# Editing an antibody Fv against a cyclic nucleotide-binding domain

The target was a cyclic nucleotide-binding domain-containing protein from *Hyphomicrobium*.

Target sequence: MAIDALVKPLLALPLFQGLTPLQLTEIVRRAERIIYRPGDAIIAEDEPSDAAIVIVSGTSVRINDHRDVPQKSRGETLPEGVMIAELAMFIELVHTTTVIAQSQVKALRLTRQKMHELMEEDAGLARHFSSCITTRLKLLAHDMKAVDTIMERAAIAPQLPQVRPNLPVDAHPG

The site combined strands bearing hydrophobic residues with loops rich in charged ones. The binder was an antibody Fv with a heavy chain (HC) and a light chain (LC).

Starting Fv: VH: QVQLQQSGPELVRPGVSVKISCKGSGYSDFSLASHWVKQSHAESLEWIGVIRADKDKTNYNQKFKDKATMTVDISSSTAYLELARLTSEDSAIYYCARNRSQSRHLVYWGQGTLVTVSS VL: DIVMTQTPKFLLVSAGDKVTITCKASQSVDGRLTWYQQKPGQSPKLLIYYATFRLTGVPDRFTGSGYGTDFTFTISTVQAEDLAVYFCQQFYGRNLTFGGGTKVEIK

In silico complex, binder last:
């Protein structure tokens, strides 16, 4: 797939808004082009993250491995152009869901190593992504504070387990 | 397009070691986990273990810890299984299987390597 | 290790019959269960992953269901080409384990 065809899906992603065409082209040049076959895990729960994945084409499903959904679909079909595990190209996390290719899937793999190298070469790009990460982490921290405030106002006994918002969290060490 | 090609059949005497290979093609990827499975009978599959090409980690089924040694050659995309001090109980078909990442449903299988231990 | 108990061990059926195979785990494996088909002289072939998801290219007569400890594999209308041994496999535990297999023969 030509480089300009691979830049186009990136243009629609919020994380890449405000980047120049040259910056987007350099991101694509550093990306790994990967083909997943039906049944391949694109990401797997409890696996350490090392890259974000942009789905360029093909059908994939996020597995909802929850007790309450045996007869209904346990999967959410993901659209083409979606980015999976976007924080993984900046910081180390553990995946909390599994995504499986259902057809042949063409994807761009944006590794943390390559993104860090690019940010060392381009200070503007580094500032852009640092701002995006900071904003994302502040939103997560705000959601956690909102949950704690609700628990305090309800005068719930202190020994009750806290309900945590959905966060990308590390898997428990095995 | 993805293919796992295993080395050919082995006919060996008791007490000898054998090393079988599994070469992958059709992916340019570096990070496939290589699993090994023993089939003693048509209705008996036993997992021997897994080795990841991009990590210095192996996980052996305890039953095979003293029998089997798994290694990989990343540059050739080849995984190896060495079976030591063979007995007739080791006669079986040995399969390699690979998957992407740590999701351990086994998508890709080699054709199998028959190991026959004769007296 | 998580023991996978697969029943029945053997089925002799006619073309067009419904085949049902069960697999019971000694502890919960959530939905992390796979079904394989192994035709005579061939390697195992993945049919169903995560208990219920059919691999693309697998005919829709093959279905899987279940969660936790009790799993079912069904061939709705068996065909002569479905002669094989079928295995379940869990991938929840540290060690992967297989069921004992179900040999399906067609009269």
């Amino acid at each position: 797939m030509a480089i300009d065809a691979l830049v186009k899906p990136l243009l629609a992603l919020p994380l890449f808004q405000g980047l120049t065409p040259l910056q987007l082209t350099e991101i694509v040049r550093r990306a790994e082009r990967i083909i997943y076959r039906p049944g391949d895990a694109i990401i797997a729960e409890d696996e350490p993250s090392d890259a974000a994945i942009v789905i360029v084409s093909g059908t994939s499903v996020r597995i909802n491995d929850h007790r309450d959904v045996p007869q209904k679909s346990r999967g959410e079909t993901l659209p083409e152009g979606v980015m999976i595990a976007e924080l993984a190209m900046f910081i180390e996390l553990v995946h909390t869901t599994t995504v499986i290719a259902q057809s042949q899937v063409k994807a761009l793999r944006l590794t943390r190593q390559k993104m860090h190298e690019l940010m060392e070469e381009d200070a503007g790009l580094a500032r852009h992504f640092s701002s995006c990460i900071t904003t994302r982490l502040k939103l997560l921290a705000h959601d956690m504070k909102a949950v704690d405030t609700i628990m305090e106002r309800a005068a719930i006994a202190p020994q009750l387990p806290q309900v945590r918002p959905n966060l990308p969290v590390d898997a428990h060490p095995g | 397009q993805v293919q796992l090609q295993q080395s050919g059949p082995e006919l060996v005497r008791p007490g000898v070691s054998v090393k079988i290979s599994c070469k992958g093609s059709g992916y340019s990827d570096f990070s496939l986990a290589s699993h090994w499975v023993k089939q003693s009978h048509a209705e008996s599959l036993e997992w021997i273990g897994v080795i990841r090409a991009d990590k210095d980690k192996t996980n052996y089924n305890q039953k095979f810890k003293d029998k089997a040694t798994m290694t990989v050659d990343i540059s050739s995309s080849t995984a190896y299984l060495e079976l030591a001090r063979l007995t007739s109980e080791d006669s079986a078909i040995y399969y390699c299987a690979r998957n992407r990442s740590q999701s351990r449903h086994l998508v890709y299988w080699g054709q199998g390597t028959l190991v026959t231990v004769s007296s | 290790d998580i023991v996978m108990t697969q029943t029945p061990k053997f089925l002799l059926v006619s073309a067009g019959d419904k085949v049902t195979i069960t697999c019971k785990a000694s502890q919960s494996v959530d939905g992390r269960l796979t079904w394989y088909q192994q035709k005579p002289g061939q390697s195992p072939k993945l049919l169903i992953y995560y208990a219920t998801f059919r691999l693309t290219g697998v005919p829709d007569r093959f279905t899987g269901s279940g969660y936790g400890t009790d799993f079912t594999f069904t061939i709705s209308t068996v065909q002569a080409e479905d002669l094989a041994v079928y295995f379940c496999q869990q991938f929840y535990g540290r060690n992967l384990t297989f069921g004992g297999g179900t040999k399906v023969e067609i009269k």

Numbering runs sequentially along each chain, and residues without an HC or LC prefix belong to the target. All structures were predicted, and every binding outcome was computed from them rather than measured.

In the starting model, CDR-H3 lay along the stretch from I34 to D40 and reached E47. CDR-L2 covered V61, I63 and T98, while CDR-L1 faced the acidic E45 and D65. This Fv was the first working design.

## 1. HC D29N

The edit HC D29N left predicted affinity essentially unchanged. This CDR-H1 position only grazed I34, whether it held aspartate or asparagine. The charge apparently mattered little at the edge of the interface, and the edit was not kept.

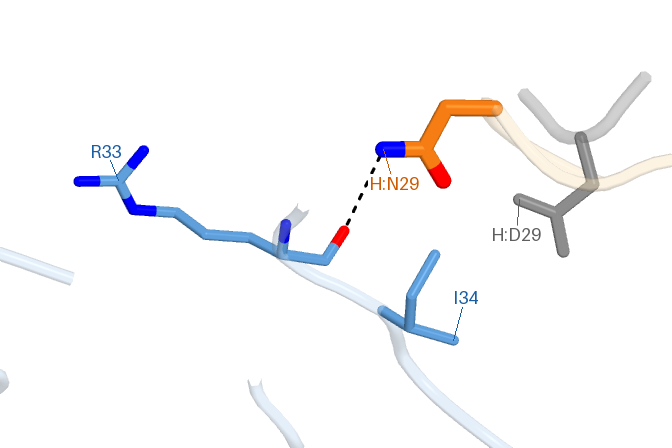
HC D29N is shown near R33 and I34, with the old side chain in gray, the new one in orange and target residues in blue. Dashes in these pictures mark polar contacts in a single prediction; the text counts only contacts that most of the models share.

## 2. LC R32I

With LC R32I, predicted affinity decreased sharply. The CDR-L1 arginine had formed salt bridges with E45 and D65. Isoleucine is shorter and uncharged, and so offers nothing to pair with carboxylates. The variant could not be placed reliably on the target, suggesting that these salt bridges helped anchor the Fv. Arginine was retained.

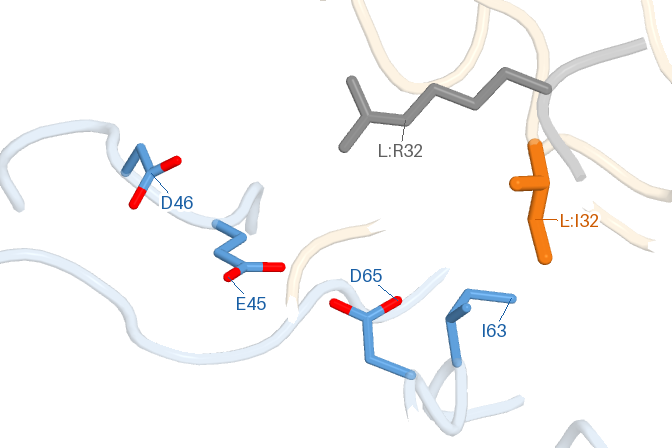
LC R32I is shown with E45, D46, I63 and D65.

## 3. LC F53V

Predicted affinity was far lower for LC F53V. In CDR-L2, the phenylalanine ring had rested against V61, I63 and G75; with valine, no dependable binding arrangement emerged. Valine is also hydrophobic, but it probably lacked the reach and breadth to cover this strand surface. The edit was discarded.

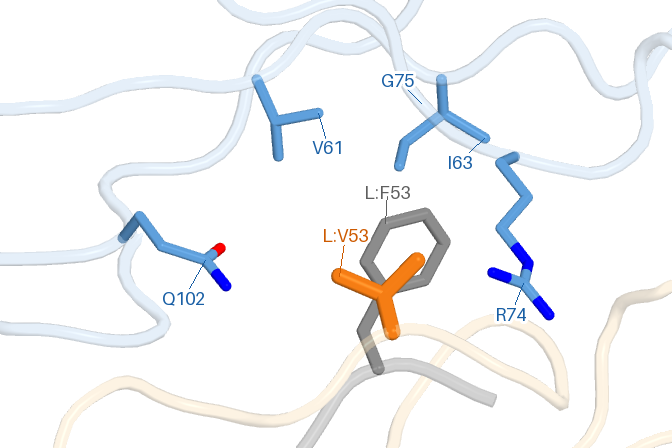
LC F53V is shown with V61, I63, R74, G75 and Q102.

## 4. HC S103G/LC G31S

The pair HC S103G/LC G31S increased predicted affinity. HC position 103, in CDR-H3, made only slight contact with A41 and A44 before and after. LC G31 had hydrogen-bonded to D65 through its backbone, whereas LC S31 did so through its side chain.

Elsewhere, HC N99 gained hydrogen bonds to the backbone of G39 and A41, and HC S101 to that of A41. Glycine may have let CDR-H3 settle against the target loop, but neither edit was tested alone. Both were carried into the new working design.

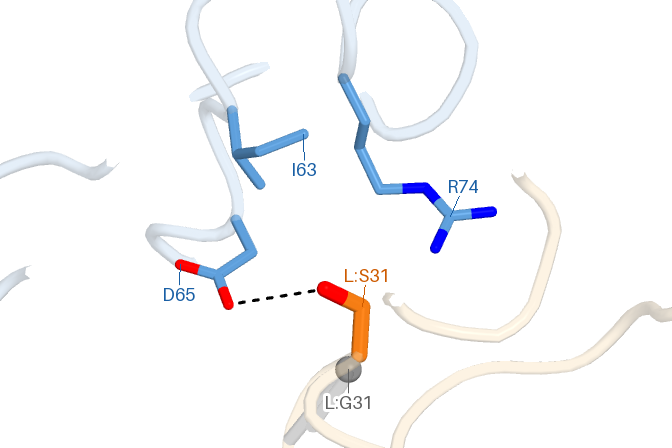
LC G31S is shown with I63, D65 and R74.

## 5. HC N99D/LC Y50R

The design with HC N99D/LC Y50R was greatly inferior to the working design by the predicted score. HC D99 lost the asparagine's hydrogen bonds to G39 and A41, plausibly because a carboxylate cannot donate to backbone carbonyls. LC Y50 had packed against I63 and T98 and hydrogen-bonded to T98; the arginine instead formed salt bridges with E45 and D65.

HC S101 also lost its bonds to A41 and I42, and HC R52 its salt bridge with E47. The new charge pairs evidently did not repay these losses, although the cost of each edit could not be separated. Neither was kept.

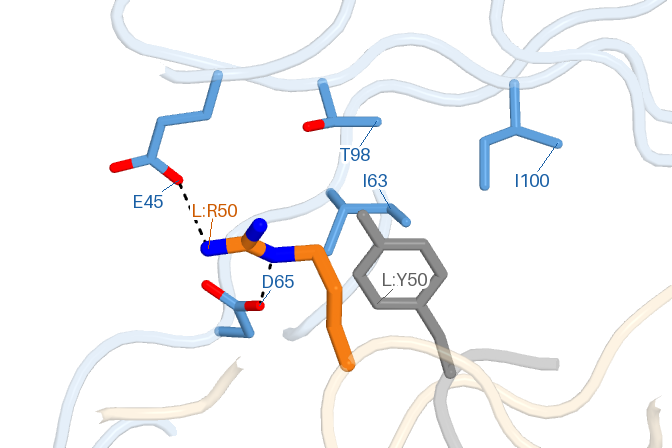
LC Y50R is shown with E45, I63, D65, T98 and I100.

## 6. LC Y49G/T56K

Introducing LC Y49G/T56K caused a large decrease in predicted affinity. The framework residue LC Y49 had lain against I100, while LC T56 of CDR-L2 had touched P38 and hydrogen-bonded to the Q102 backbone. Glycine removed the ring, and lysine replaced a compact hydroxyl-bearing side chain with a long, charged one. Either might explain why the modelled complex became uncertain, and both were dropped.

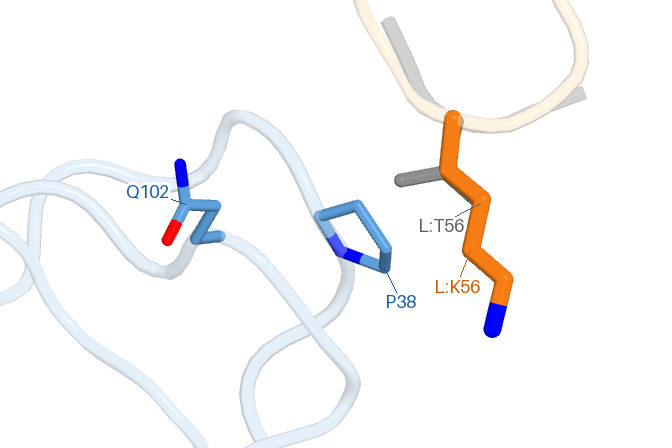
LC T56K is shown with P38 and Q102.

## 7. HC V107F

For HC V107F, predicted affinity was much lower. The CDR-H3 valine had sat against G39, which has no side chain and allows close approach to the target backbone. A phenyl ring probably needed more room than was available, and the prediction yielded no trustworthy placement. Valine stayed.

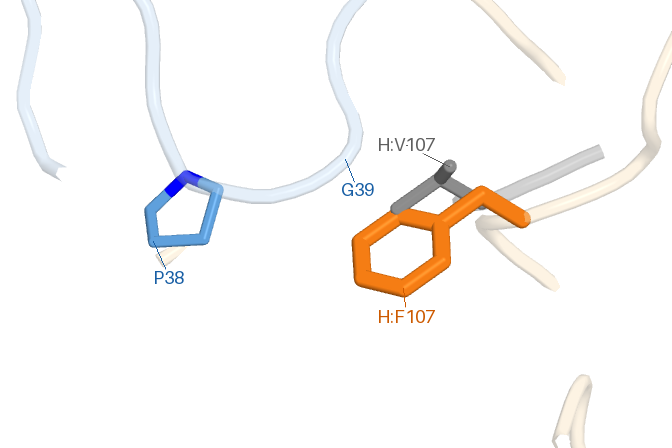
HC V107F is shown with P38 and G39.

## 8. HC R52S/LC Y50F

The combination HC R52S/LC Y50F was about level with the working design in predicted affinity. Serine gave up the CDR-H2 arginine's salt bridge with E47, but HC K57 formed one in its place. LC F50 kept the ring's contacts with I63 and T98 while losing the hydrogen bond to T98, suggesting that the hydroxyl was dispensable in this combination. The working design was unchanged.

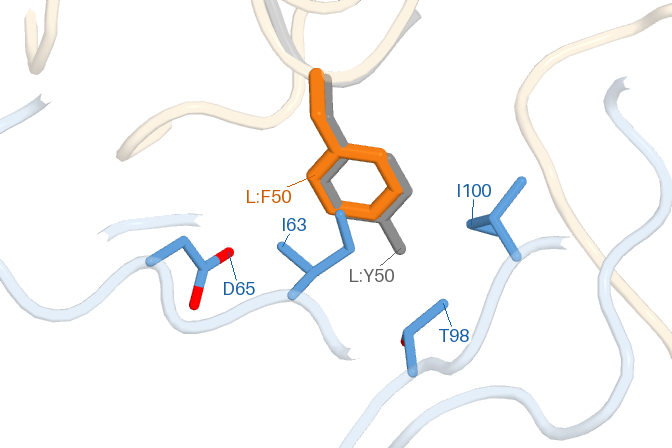
LC Y50F is shown with I63, D65, T98 and I100.

## 9. HC H105Y

Predicted affinity decreased with HC H105Y. Like histidine, the tyrosine hydrogen-bonded to the G39 backbone and packed against I100, so its own contacts did not explain the result. However, HC N99 and HC V107 both lost contact with G39, and LC Y67 lost a hydrogen bond to the D65 backbone. The larger ring may have displaced its CDR-H3 neighbors, and it was not adopted.

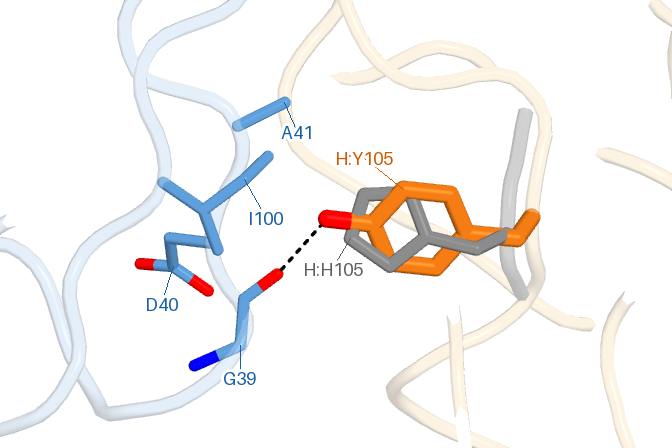
HC H105Y is shown with G39, D40, A41 and I100.

## 10. LC Y49R

The single edit LC Y49R lowered predicted affinity steeply. The tyrosine ring had covered I100, and the arginine variant had no credible modelled orientation. A flexible, charged side chain was presumably a poor partner for this hydrocarbon surface. Tyrosine was retained.

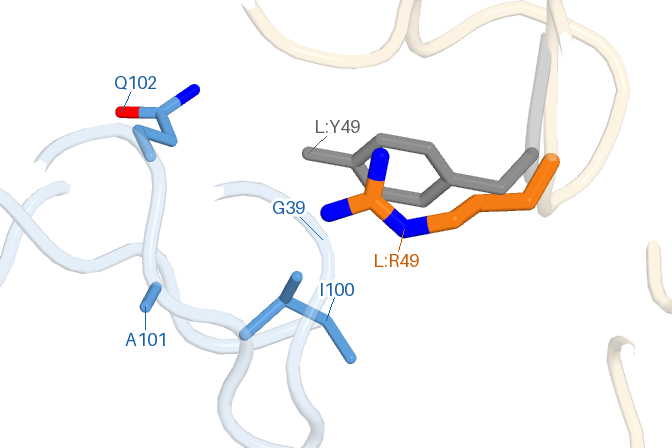
LC Y49R, laid onto the earlier design's pose, is shown with G39, I100, A101 and Q102.

## 11. HC R52D/G103T

By the predicted score, HC R52D/G103T was inferior to the working design. Aspartate removed the salt bridge with E47 and made no lasting contact of its own. Threonine packed against A41 more closely than glycine had, but HC N99 lost its bonds to G39 and A41, and HC S101 its bond to A41. These were the bonds gained in design 4, consistent with glycine helping the loop fit, though HC R52D may also have contributed. Both edits were set aside.

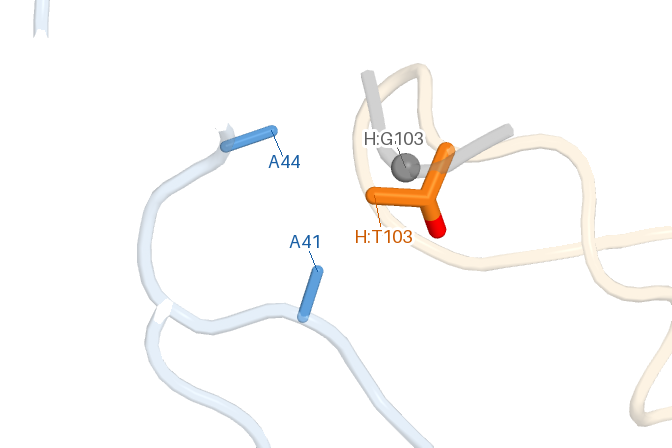
HC G103T is shown with A41 and A44.

## 12. HC R52S

On its own, HC R52S gave lower predicted affinity. The salt bridge with E47 disappeared, and this time HC K57 did not take over. HC S101 also lost its bond to I42, and HC Y108 its packing against D40. The comparison suggested that LC Y50F or the substitute salt bridge had offset a real cost in design 8. Arginine remained.

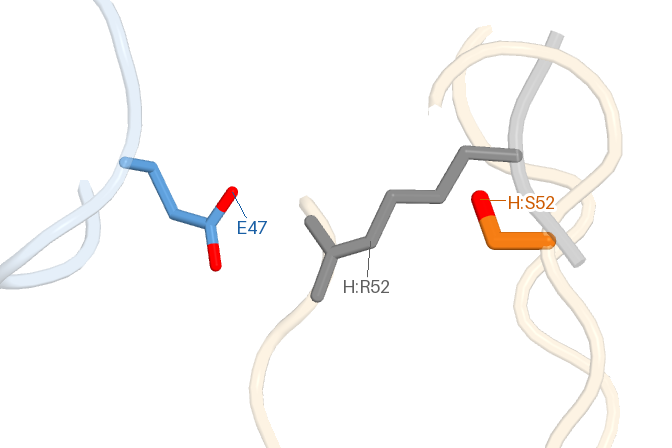
HC R52S is shown with E47.

## 13. HC Q102G

With HC Q102G, predicted affinity was higher. The CDR-H3 glutamine had packed against E47, whereas glycine only brushed A44 and E47. This loss of contact did not itself explain the gain; greater backbone freedom or less crowding near E47 may have been responsible. The edit joined the working design.

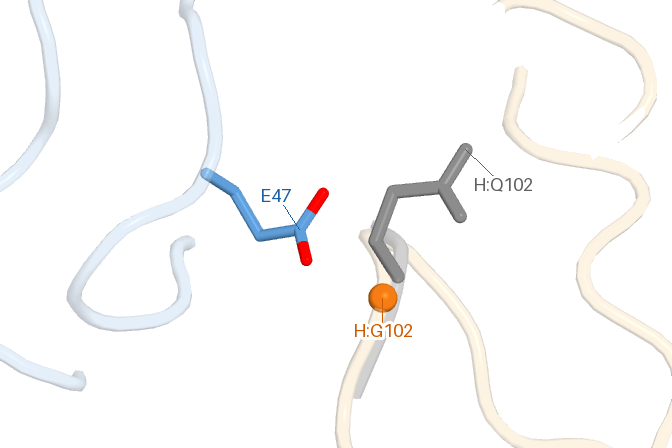
HC Q102G is shown with E47.

## 14. HC R52Y/S101F

The edits HC R52Y/S101F decreased predicted affinity. Tyrosine could not replace the salt bridge with E47. HC S101 had hydrogen-bonded to the backbone of A41 and I42; phenylalanine instead lay against I34, Y36 and D40, the surface used by HC R100. That arginine lost contact with Y36 and came near the like-charged R37, while HC N99 lost its bonds to G39 and A41. The ring seemed to disrupt CDR-H3, but its effect was not isolated. Neither edit was retained.

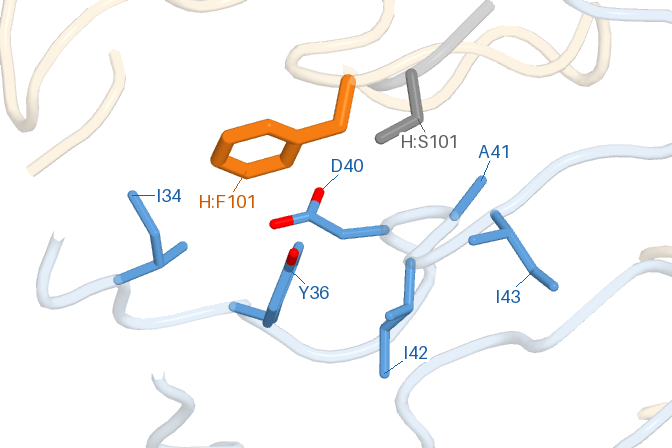
HC S101F is shown with I34, Y36, D40, A41, I42 and I43.

## 15. LC Y49D

Predicted affinity was lower for LC Y49D. The short, charged aspartate scarcely reached G39 and I100, and HC H105 also lost its packing against I100. Together with the glycine and arginine variants, this pointed to a need for a broad, uncharged side chain here. The edit was discarded.

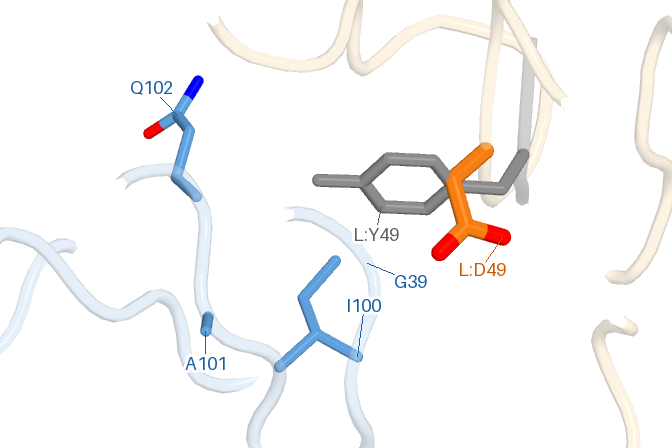
LC Y49D is shown with G39, I100, A101 and Q102.

## The final design and the target's preferences

Design 13 was the best overall, carrying HC Q102G/S103G and LC G31S. Its predicted affinity was far higher than that of the starting Fv, and its interface was modelled with confidence.

Final Fv: VH: QVQLQQSGPELVRPGVSVKISCKGSGYSDFSLASHWVKQSHAESLEWIGVIRADKDKTNYNQKFKDKATMTVDISSSTAYLELARLTSEDSAIYYCARNRSGGRHLVYWGQGTLVTVSS VL: DIVMTQTPKFLLVSAGDKVTITCKASQSVDSRLTWYQQKPGQSPKLLIYYATFRLTGVPDRFTGSGYGTDFTFTISTVQAEDLAVYFCQQFYGRNLTFGGGTKVEIK

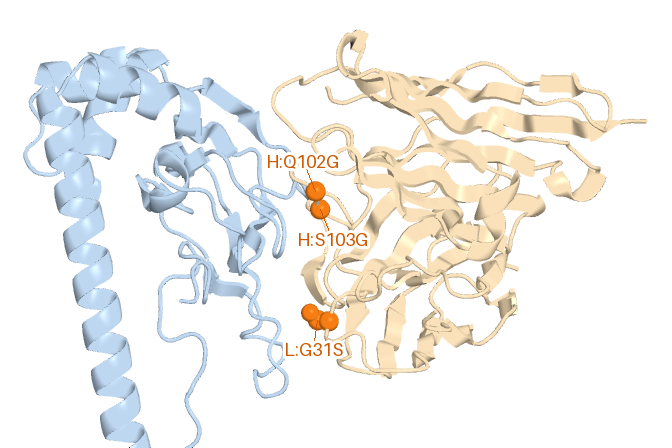
The whole final complex is shown with the target in pale blue, the binder in pale orange and side chains that differ from the start as orange spheres.

The predictions favored aromatic rings on the target's strands: LC Y49 on I100, tyrosine or phenylalanine at LC position 50 on I63 and T98, and LC F53 on V61, I63 and G75. The acidic loops suited positive partners, with LC R32 at E45 and D65, HC R52 and HC K55 at E47, and HC R100 at D40. LC Y67 also lay along D65, H66, R67 and R74, though it was never varied.

Along the backbone from G39 to I42, the models preferred compact hydrogen-bonding side chains at HC N99, HC S101 and HC H105, a small hydrophobic one at HC V107, and glycine at HC positions 102 and 103. They argued against adding bulk to this part of CDR-H3, removing the arginines that paired with acids, or replacing the light-chain rings with small or charged residues.